Target, isopentenyl phosphate kinase: MLEYENLDLEQQMAVRVAIKLGGGLISDKSSMKKFNPDAVERVVDAIFPISELEVSIILVHGAGSFGHLLAKKWKIAEGMKTEISKDQREAVEEIRSDMRELNELIIDKFTERGLACIGHPPSEWAIGTGARFMGDISVFERAPGEPIPVTFGDVVETDDERGFGILSGDDLMFRLSTELDVTHSIFLIGDADGVMSSPPSEEGSELITHLRSELEMEGVHDTDIDVTGGIRLKIDRALEISKEVDEVWIIDGRKPNRILELLTSGQTKGTKILRG

Starting binder, a 94-residue minibinder: MSRRSPANKRARAARHARMRRGGPDLQFFLIAIERNNRLIDLAERKGHDPDVVDRLRAQLEAIEDAAEAGSPSDDIHRLLRDLKQALRRAVASR

Backbone model:
Amino acid sequence: MLEYENLDLEQQMAVRVAIKLGGGLISDKSSMKKFNPDAVERVVDAIFPISELEVSIILVHGAGSFGHLLAKKWKIAEGMKTEISKDQREAVEEIRSDMRELNELIIDKFTERGLACIGHPPSEWAIGTGARFMGDISVFERAPGEPIPVTFGDVVETDDERGFGILSGDDLMFRLSTELDVTHSIFLIGDADGVMSSPPSEEGSELITHLRSELEMEGVHDTDIDVTGGIRLKIDRALEISKEVDEVWIIDGRKPNRILELLTSGQTKGTKILRG
Amino acid sequence: MSRRSPANKRARAARHARMRRGGPDLQFFLIAIERNNRLIDLAERKGHDPDVVDRLRAQLEAIEDAAEAGSPSDDIHRLLRDLKQALRRAVASR
């Protein structure tokens, strides 16, 4: 580990932005394993001018339709169940393969734009789930201009009786943001301007521009909770990140020019997470 | 004891080893404490102003004290943010 701390102090304290590409942005939930290349291409195009600044970038992406259905069908988030363990192990391997496929599709879009990326599947380096999962994240601490490190929600081994579980992209964002001194932690979603006061399709739904606590969301029920925890897990992790990171945002990834707007002007349309 | 001395460095390492045996909340903050210790050591090796390095070490000691005393987590997070900001200022001013 000490050999991998060759970055000088200026490089370690550079502006560092952790960006999560939400599963609903990068895939179409209407079909199993349907990649959304146009959405990803627009994000890549928005990141390109940022990559030409003295800014270090860490990318995380969700699973979207590449992992969610199998994980739900076989209850992978609950860990090993003796009576179905053979089927679960097969599903785990299929999910891992599908997530590597998604990672490659995303990296290909960056490569087409001339941006070098390196994928780091959590199954190869992480153990455990939740915000306090274990694993060496030093590979994500890169200097500006170096290949962008990428990781994603995945099925990982655990060190307890579960045997395996789901490590979410939102949990990854927590450790990456708080332990690597990021300046901005940005969650891109695919269906709204940010956190909304009620489901975005409902009349009267309004953007929550500043959010300090889960209590401000107490009147909004998640009616569609998936195995990754949905918007509630994202808000929980963003609130925890905000204890250490000044700029924590949930932004519409369909309008990814807002990332550069935020970095250059200090504001954009979206939800800023404030310390409670 | 000088905050820059080899003896102080050994004492700090011993302190962190004891903290690893603490409960989950202490272990969580220890991750940030150990990273900041490495960053301050790096600032010293790069020749940053010794008075700035000493102040950074004093800030880290206050975080260690608060974590071991079981201070509210919000207070410890605030101290960590203050130290991170001080490190950034030290890098910028060189």

The site combines a nonpolar patch at target L9 and M13 with a charged surface that includes R132, E141, E179, D181, K243 and E244. The binder meets it mainly through helices 2 and 4. All structures and binding effects described here are computed, not measured. Each mutant is made from, and compared with, the best design so far, called the incumbent.

The first mutation, L42Y, replaces a helix 2 leucine that rests against target D8 and L9. When it is put into the binder, predicted affinity falls sharply. No reliable bound arrangement emerges; the aromatic ring may be too bulky for the space the leucine fills.

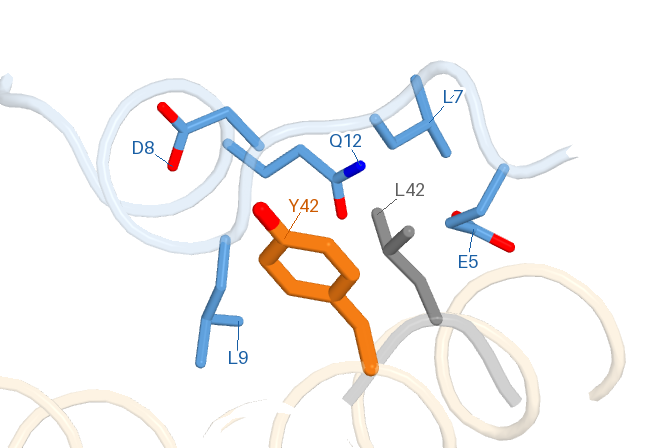
L42Y beside target D8, L9 and Q12, with the old side chain gray, the new one orange and target residues blue. Each close-up shows one of several predicted models, with close polar atoms joined by dashes; the discussion ignores those that don't recur across predictions.

R38P changes a helix 2 arginine that has no lasting contact with the target. The predicted change in binding is a large decrease, and the binder's placement becomes uncertain. Proline lacks the backbone amide hydrogen that a helix needs, so it probably distorts this binding helix.

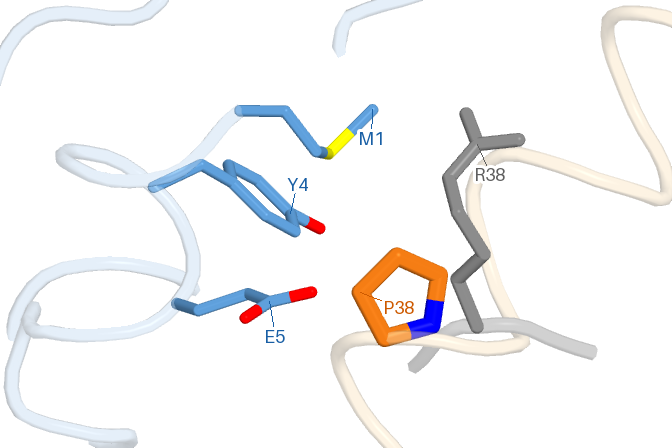
R38P, with target M1, Y4 and E5.

R81K and K84Y come together on helix 4. Binder R81 lies against target K243, E244 and R275 and hydrogen-bonds to the K243 backbone; binder K84 touches target D181 and bonds to the E244 backbone. The predicted effect is much weaker binding. The complex is poorly defined, and either lysine's shorter reach or tyrosine's bulk could be responsible.

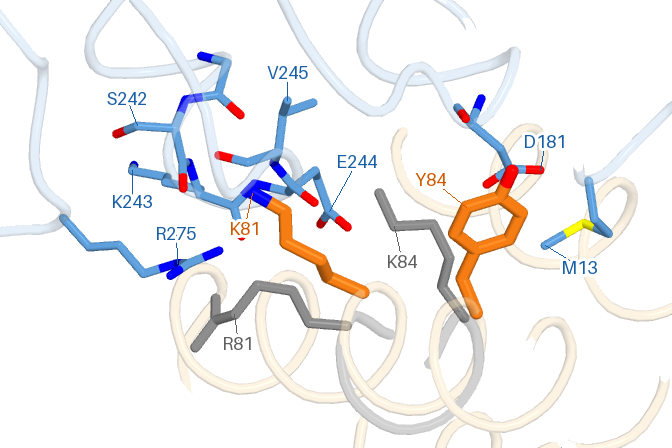
R81K and K84Y laid onto the incumbent's pose, near target D181, K243, E244 and R275.

F28W enlarges a helix 2 ring that sits against target R132 and F174. In predicted binding, this mutant is severely impaired. It finds no convincing position on the target, suggesting that a space suited to phenylalanine cannot accept the larger indole.

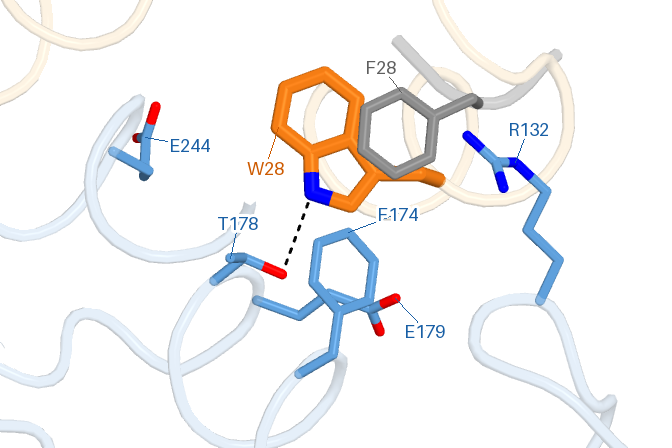
F28W, with target R132, F174 and T178.

V91L lengthens a helix 4 side chain nestled among target L9, E10 and M13. With it, the binder is expected to hold the target far less firmly. The docking becomes doubtful, and since both residues are nonpolar, shape is the likelier cause.

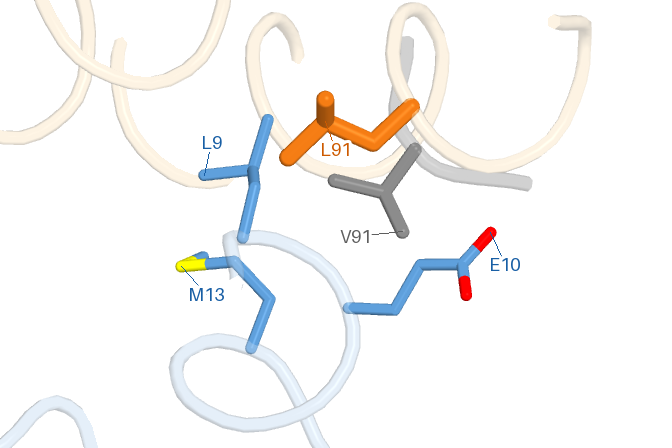
V91L superimposed on the incumbent's pose, beside target L9, E10 and M13.

R38G removes the side chain from the helix 2 position that lacks a steady partner. Predicted affinity falls, though less than with proline, and no clear complex forms. Glycine and proline both favor helices less than arginine does, so the two results point toward helix stability.

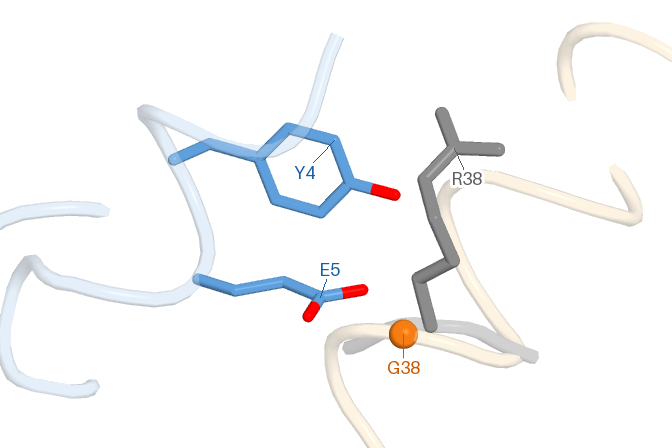
R38G, with target Y4 and E5.

The next mutant pairs H48V with R88K. Binder H48, in a loop, touches target L9, while R88, on helix 4, lies against target M13 and hydrogen-bonds to the D181 backbone. The computed change in binding is a steep decrease. Both replacements are smaller and may fall short of their partners, but there is no dependable structure, and neither mutation is tested alone.

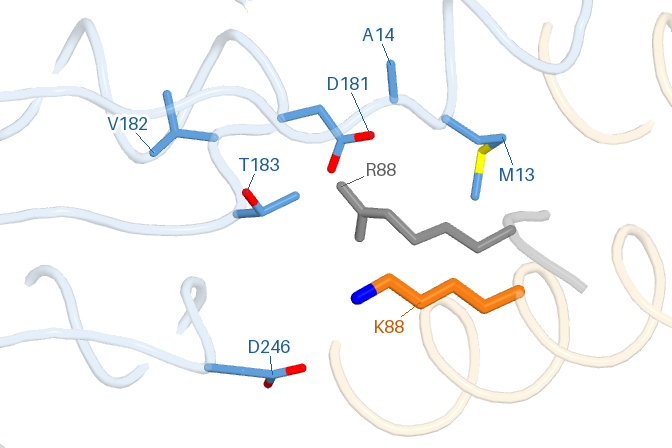
R88K, with target M13, D181 and V182.

K84L alters the lysine that touches target D181 and bonds to the E244 backbone. The expected effect is that binding gets much weaker, with no settled placement. Leucine offers neither a hydrogen-bond donor nor a positive charge. Tyrosine also lacks the charge, so both results fit a preference for a cation beside these acidic residues.

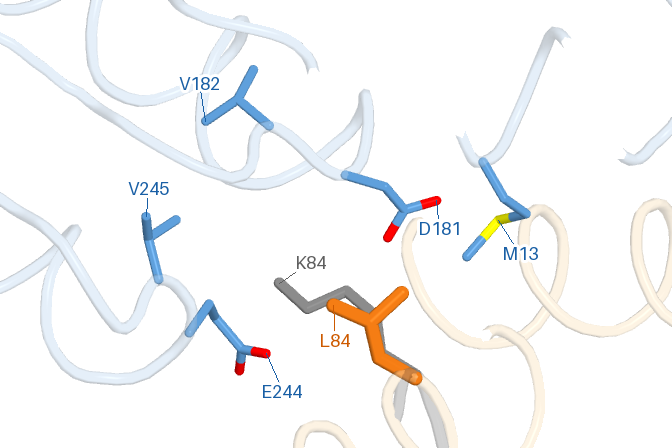
K84L laid onto the incumbent's pose, near target M13, D181 and E244.

I31R replaces a helix 2 isoleucine that leans on target E179. In predicted binding, the mutant is greatly improved, and it becomes the incumbent. R31 forms a salt bridge with E179, which apparently outweighs the cost of lying against the positively charged target R175. Elsewhere, binder R35 gains a hydrogen bond to target Q12, and binder D74 meets target K243.

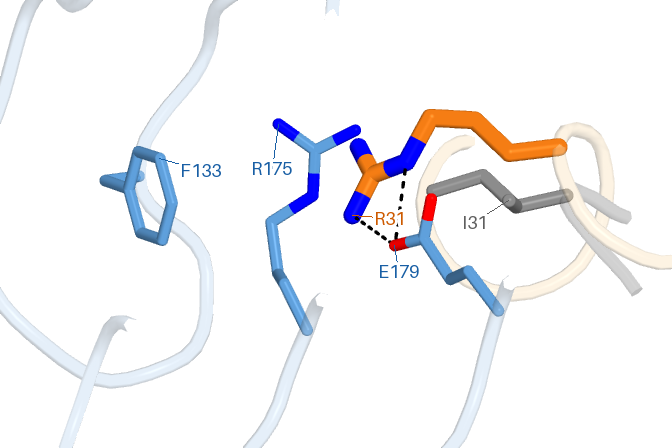
I31R, with target F133, R175 and E179.

R31F exchanges that arginine, while H77R replaces a helix 4 histidine that touches target K243 and hydrogen-bonds to E244. With both, the modelled binder holds the target far less firmly and has no well-defined position. Losing the E179 salt bridge is a plausible cause, although R77 could also crowd or repel target K243.

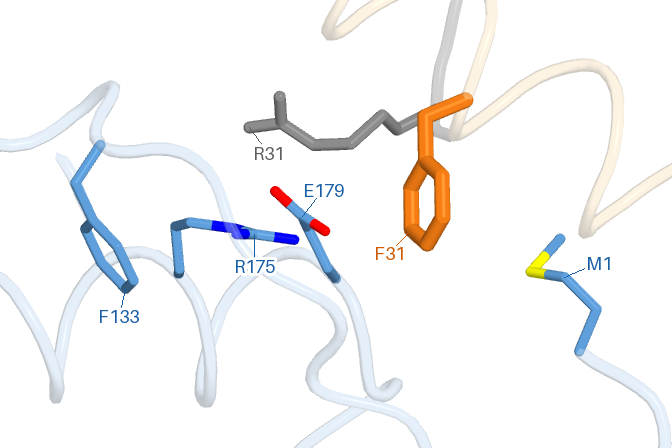
R31F superimposed on the incumbent's pose, beside target F133, R175 and E179.

L39Q puts an amide where a helix 2 leucine contacts target L9 and Q12. Predicted affinity rises, and the mutation is kept. Q39 lies against target L9 and M13 and hydrogen-bonds to Q12 and D181, so glutamine seems to suit this boundary between nonpolar and polar surface. Binder K84 gains a salt bridge to target D181, while binder L42 and H48 leave target L9 and binder R35 loses its bond to target Q12.

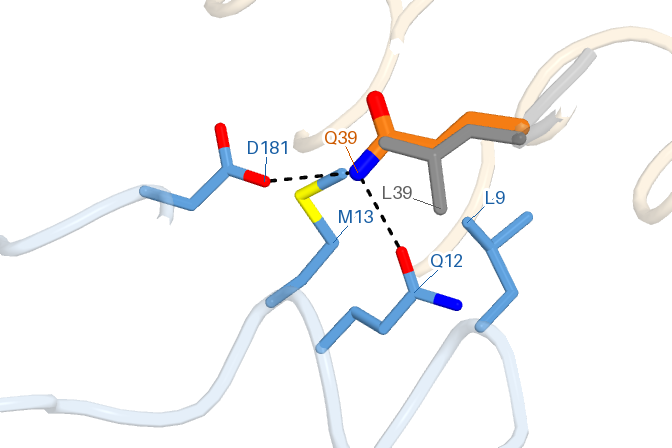
L39Q, with target L9, Q12, M13 and D181.

R81F and L87V change two helix 4 residues: the arginine bonded to the target K243 backbone and a leucine touching target M13. The predicted change in binding is a large decrease, leaving the interface unresolved. Phenylalanine cannot make that bond and valine may not reach M13; either loss could matter.

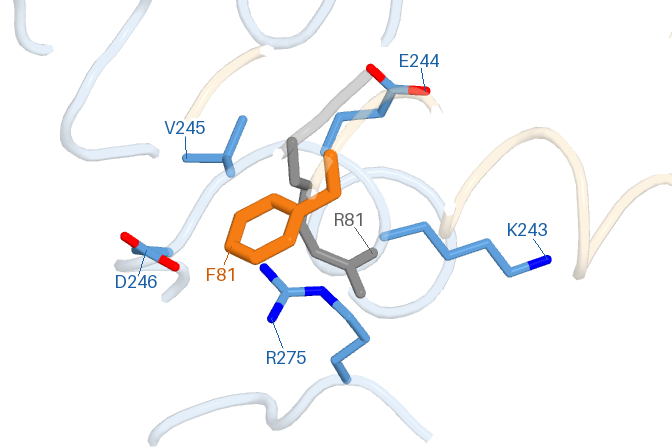
R81F, with target K243, E244 and R275.

R10A trims a helix 1 arginine with no regular target contact, and L80I reshapes a helix 4 leucine beside target E244. Binding is predicted to be neither appreciably stronger nor weaker, so the incumbent stays. I80 still touches E244 and A10 has no partner, consistent with a largely undisturbed interface.

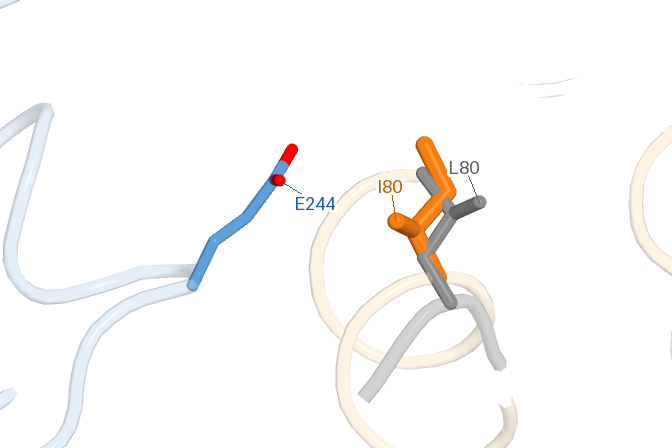
L80I, with target E244.

H48Y in the loop and Q85H on helix 4 alter residues that make no consistent target contact in the incumbent. In computed binding, this mutant is improved, and both mutations carry forward. Y48 reaches target L9 and H85 hydrogen-bonds to target D246, although binder K84 loses its bridge to target D181. Either new contact may supply the gain.

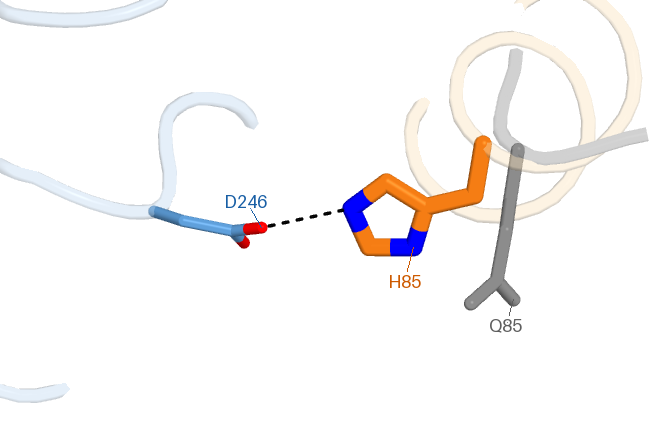
Q85H, with target D246.

D25Y replaces the helix 2 aspartate paired with target R132, and L80R replaces the leucine against target E244. With them, the binder is predicted to hold the target much less firmly. R80 forms a salt bridge with E244 and bonds to the target T178 backbone, but Y25 only grazes R132. The lost charge pair may outweigh the new bonds, or arginine may be costly to accommodate at position 80.

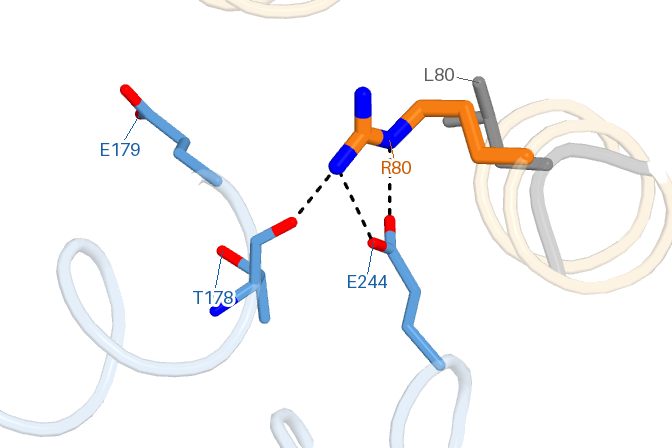
L80R, with target T178, E179 and E244.

On helix 4, D74Y changes an aspartate that forms a salt bridge with target K243, and H85N changes the histidine bonded to target D246. When both enter the binder, predicted affinity falls. Neither new residue keeps a steady contact, and added packing elsewhere, including binder F28 against target T178, apparently fails to compensate.

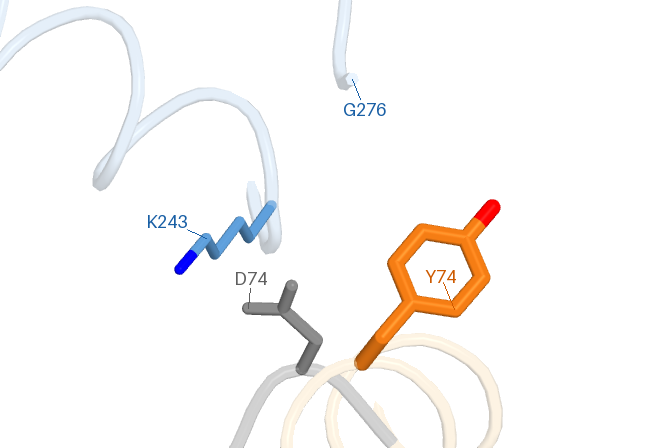
D74Y, with target K243 and G276.

R57S on helix 3 and S73E on helix 4 replace residues without stable target partners. The predicted change in binding is an increase, making this mutant the incumbent. E73 forms a salt bridge with target R132, while S57 remains unengaged. The bridge is the more evident explanation, though the two mutations are not separated.

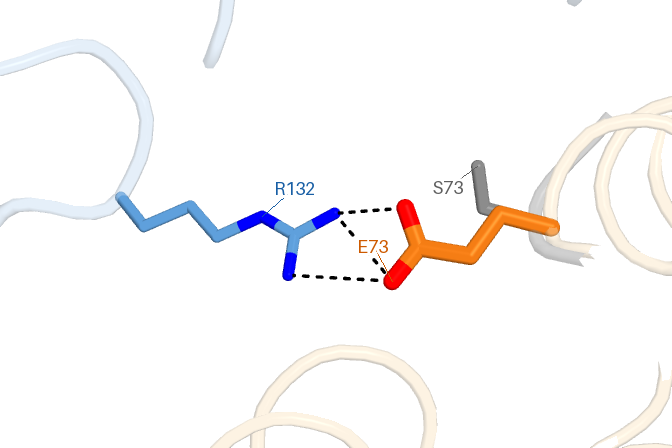
S73E, with target R132.

The best design overall carries I31R, L39Q, H48Y, R57S, S73E and Q85H. Its interface is confidently modelled, and it is predicted to bind far better than the starting binder.

Final sequence: MSRRSPANKRARAARHARMRRGGPDLQFFLRAIERNNRQIDLAERKGYDPDVVDRLSAQLEAIEDAAEAGSPEDDIHRLLRDLKHALRRAVASR

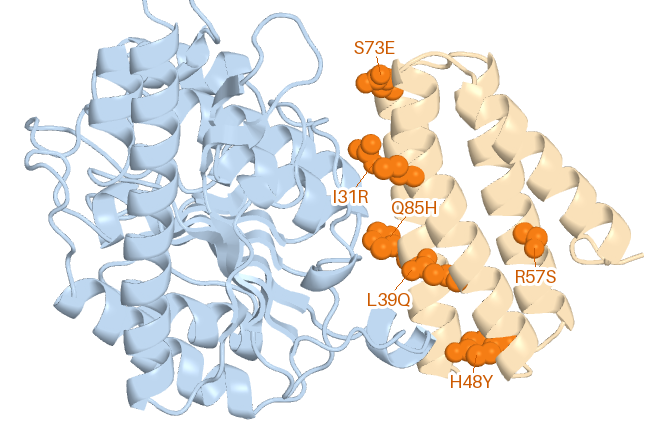
The final complex, with the target pale blue, the binder pale orange and side chains that differ from the start as orange spheres.

Against this target, the predictions favor complementary charges. Acidic binder residues at 25 and 73 meet target R132, and another at 74 meets K243. Binder R31 pairs with target E179, binder R35 with E141 and D181, and binder K84 with E244. Hydrogen bonds come from binder Q39, H77, R81, H85 and R88, although support for most of these rests on paired mutations.

The nonpolar contacts appear to need a close fit: binder F28 against target R132 and F174, and binder V91 and Y48 at the patch around target L9. The predictions argue against larger side chains at binder positions 28, 42 and 91, against helix-breaking residues at 38, and against trading a salt bridge for a nonpolar or aromatic side chain.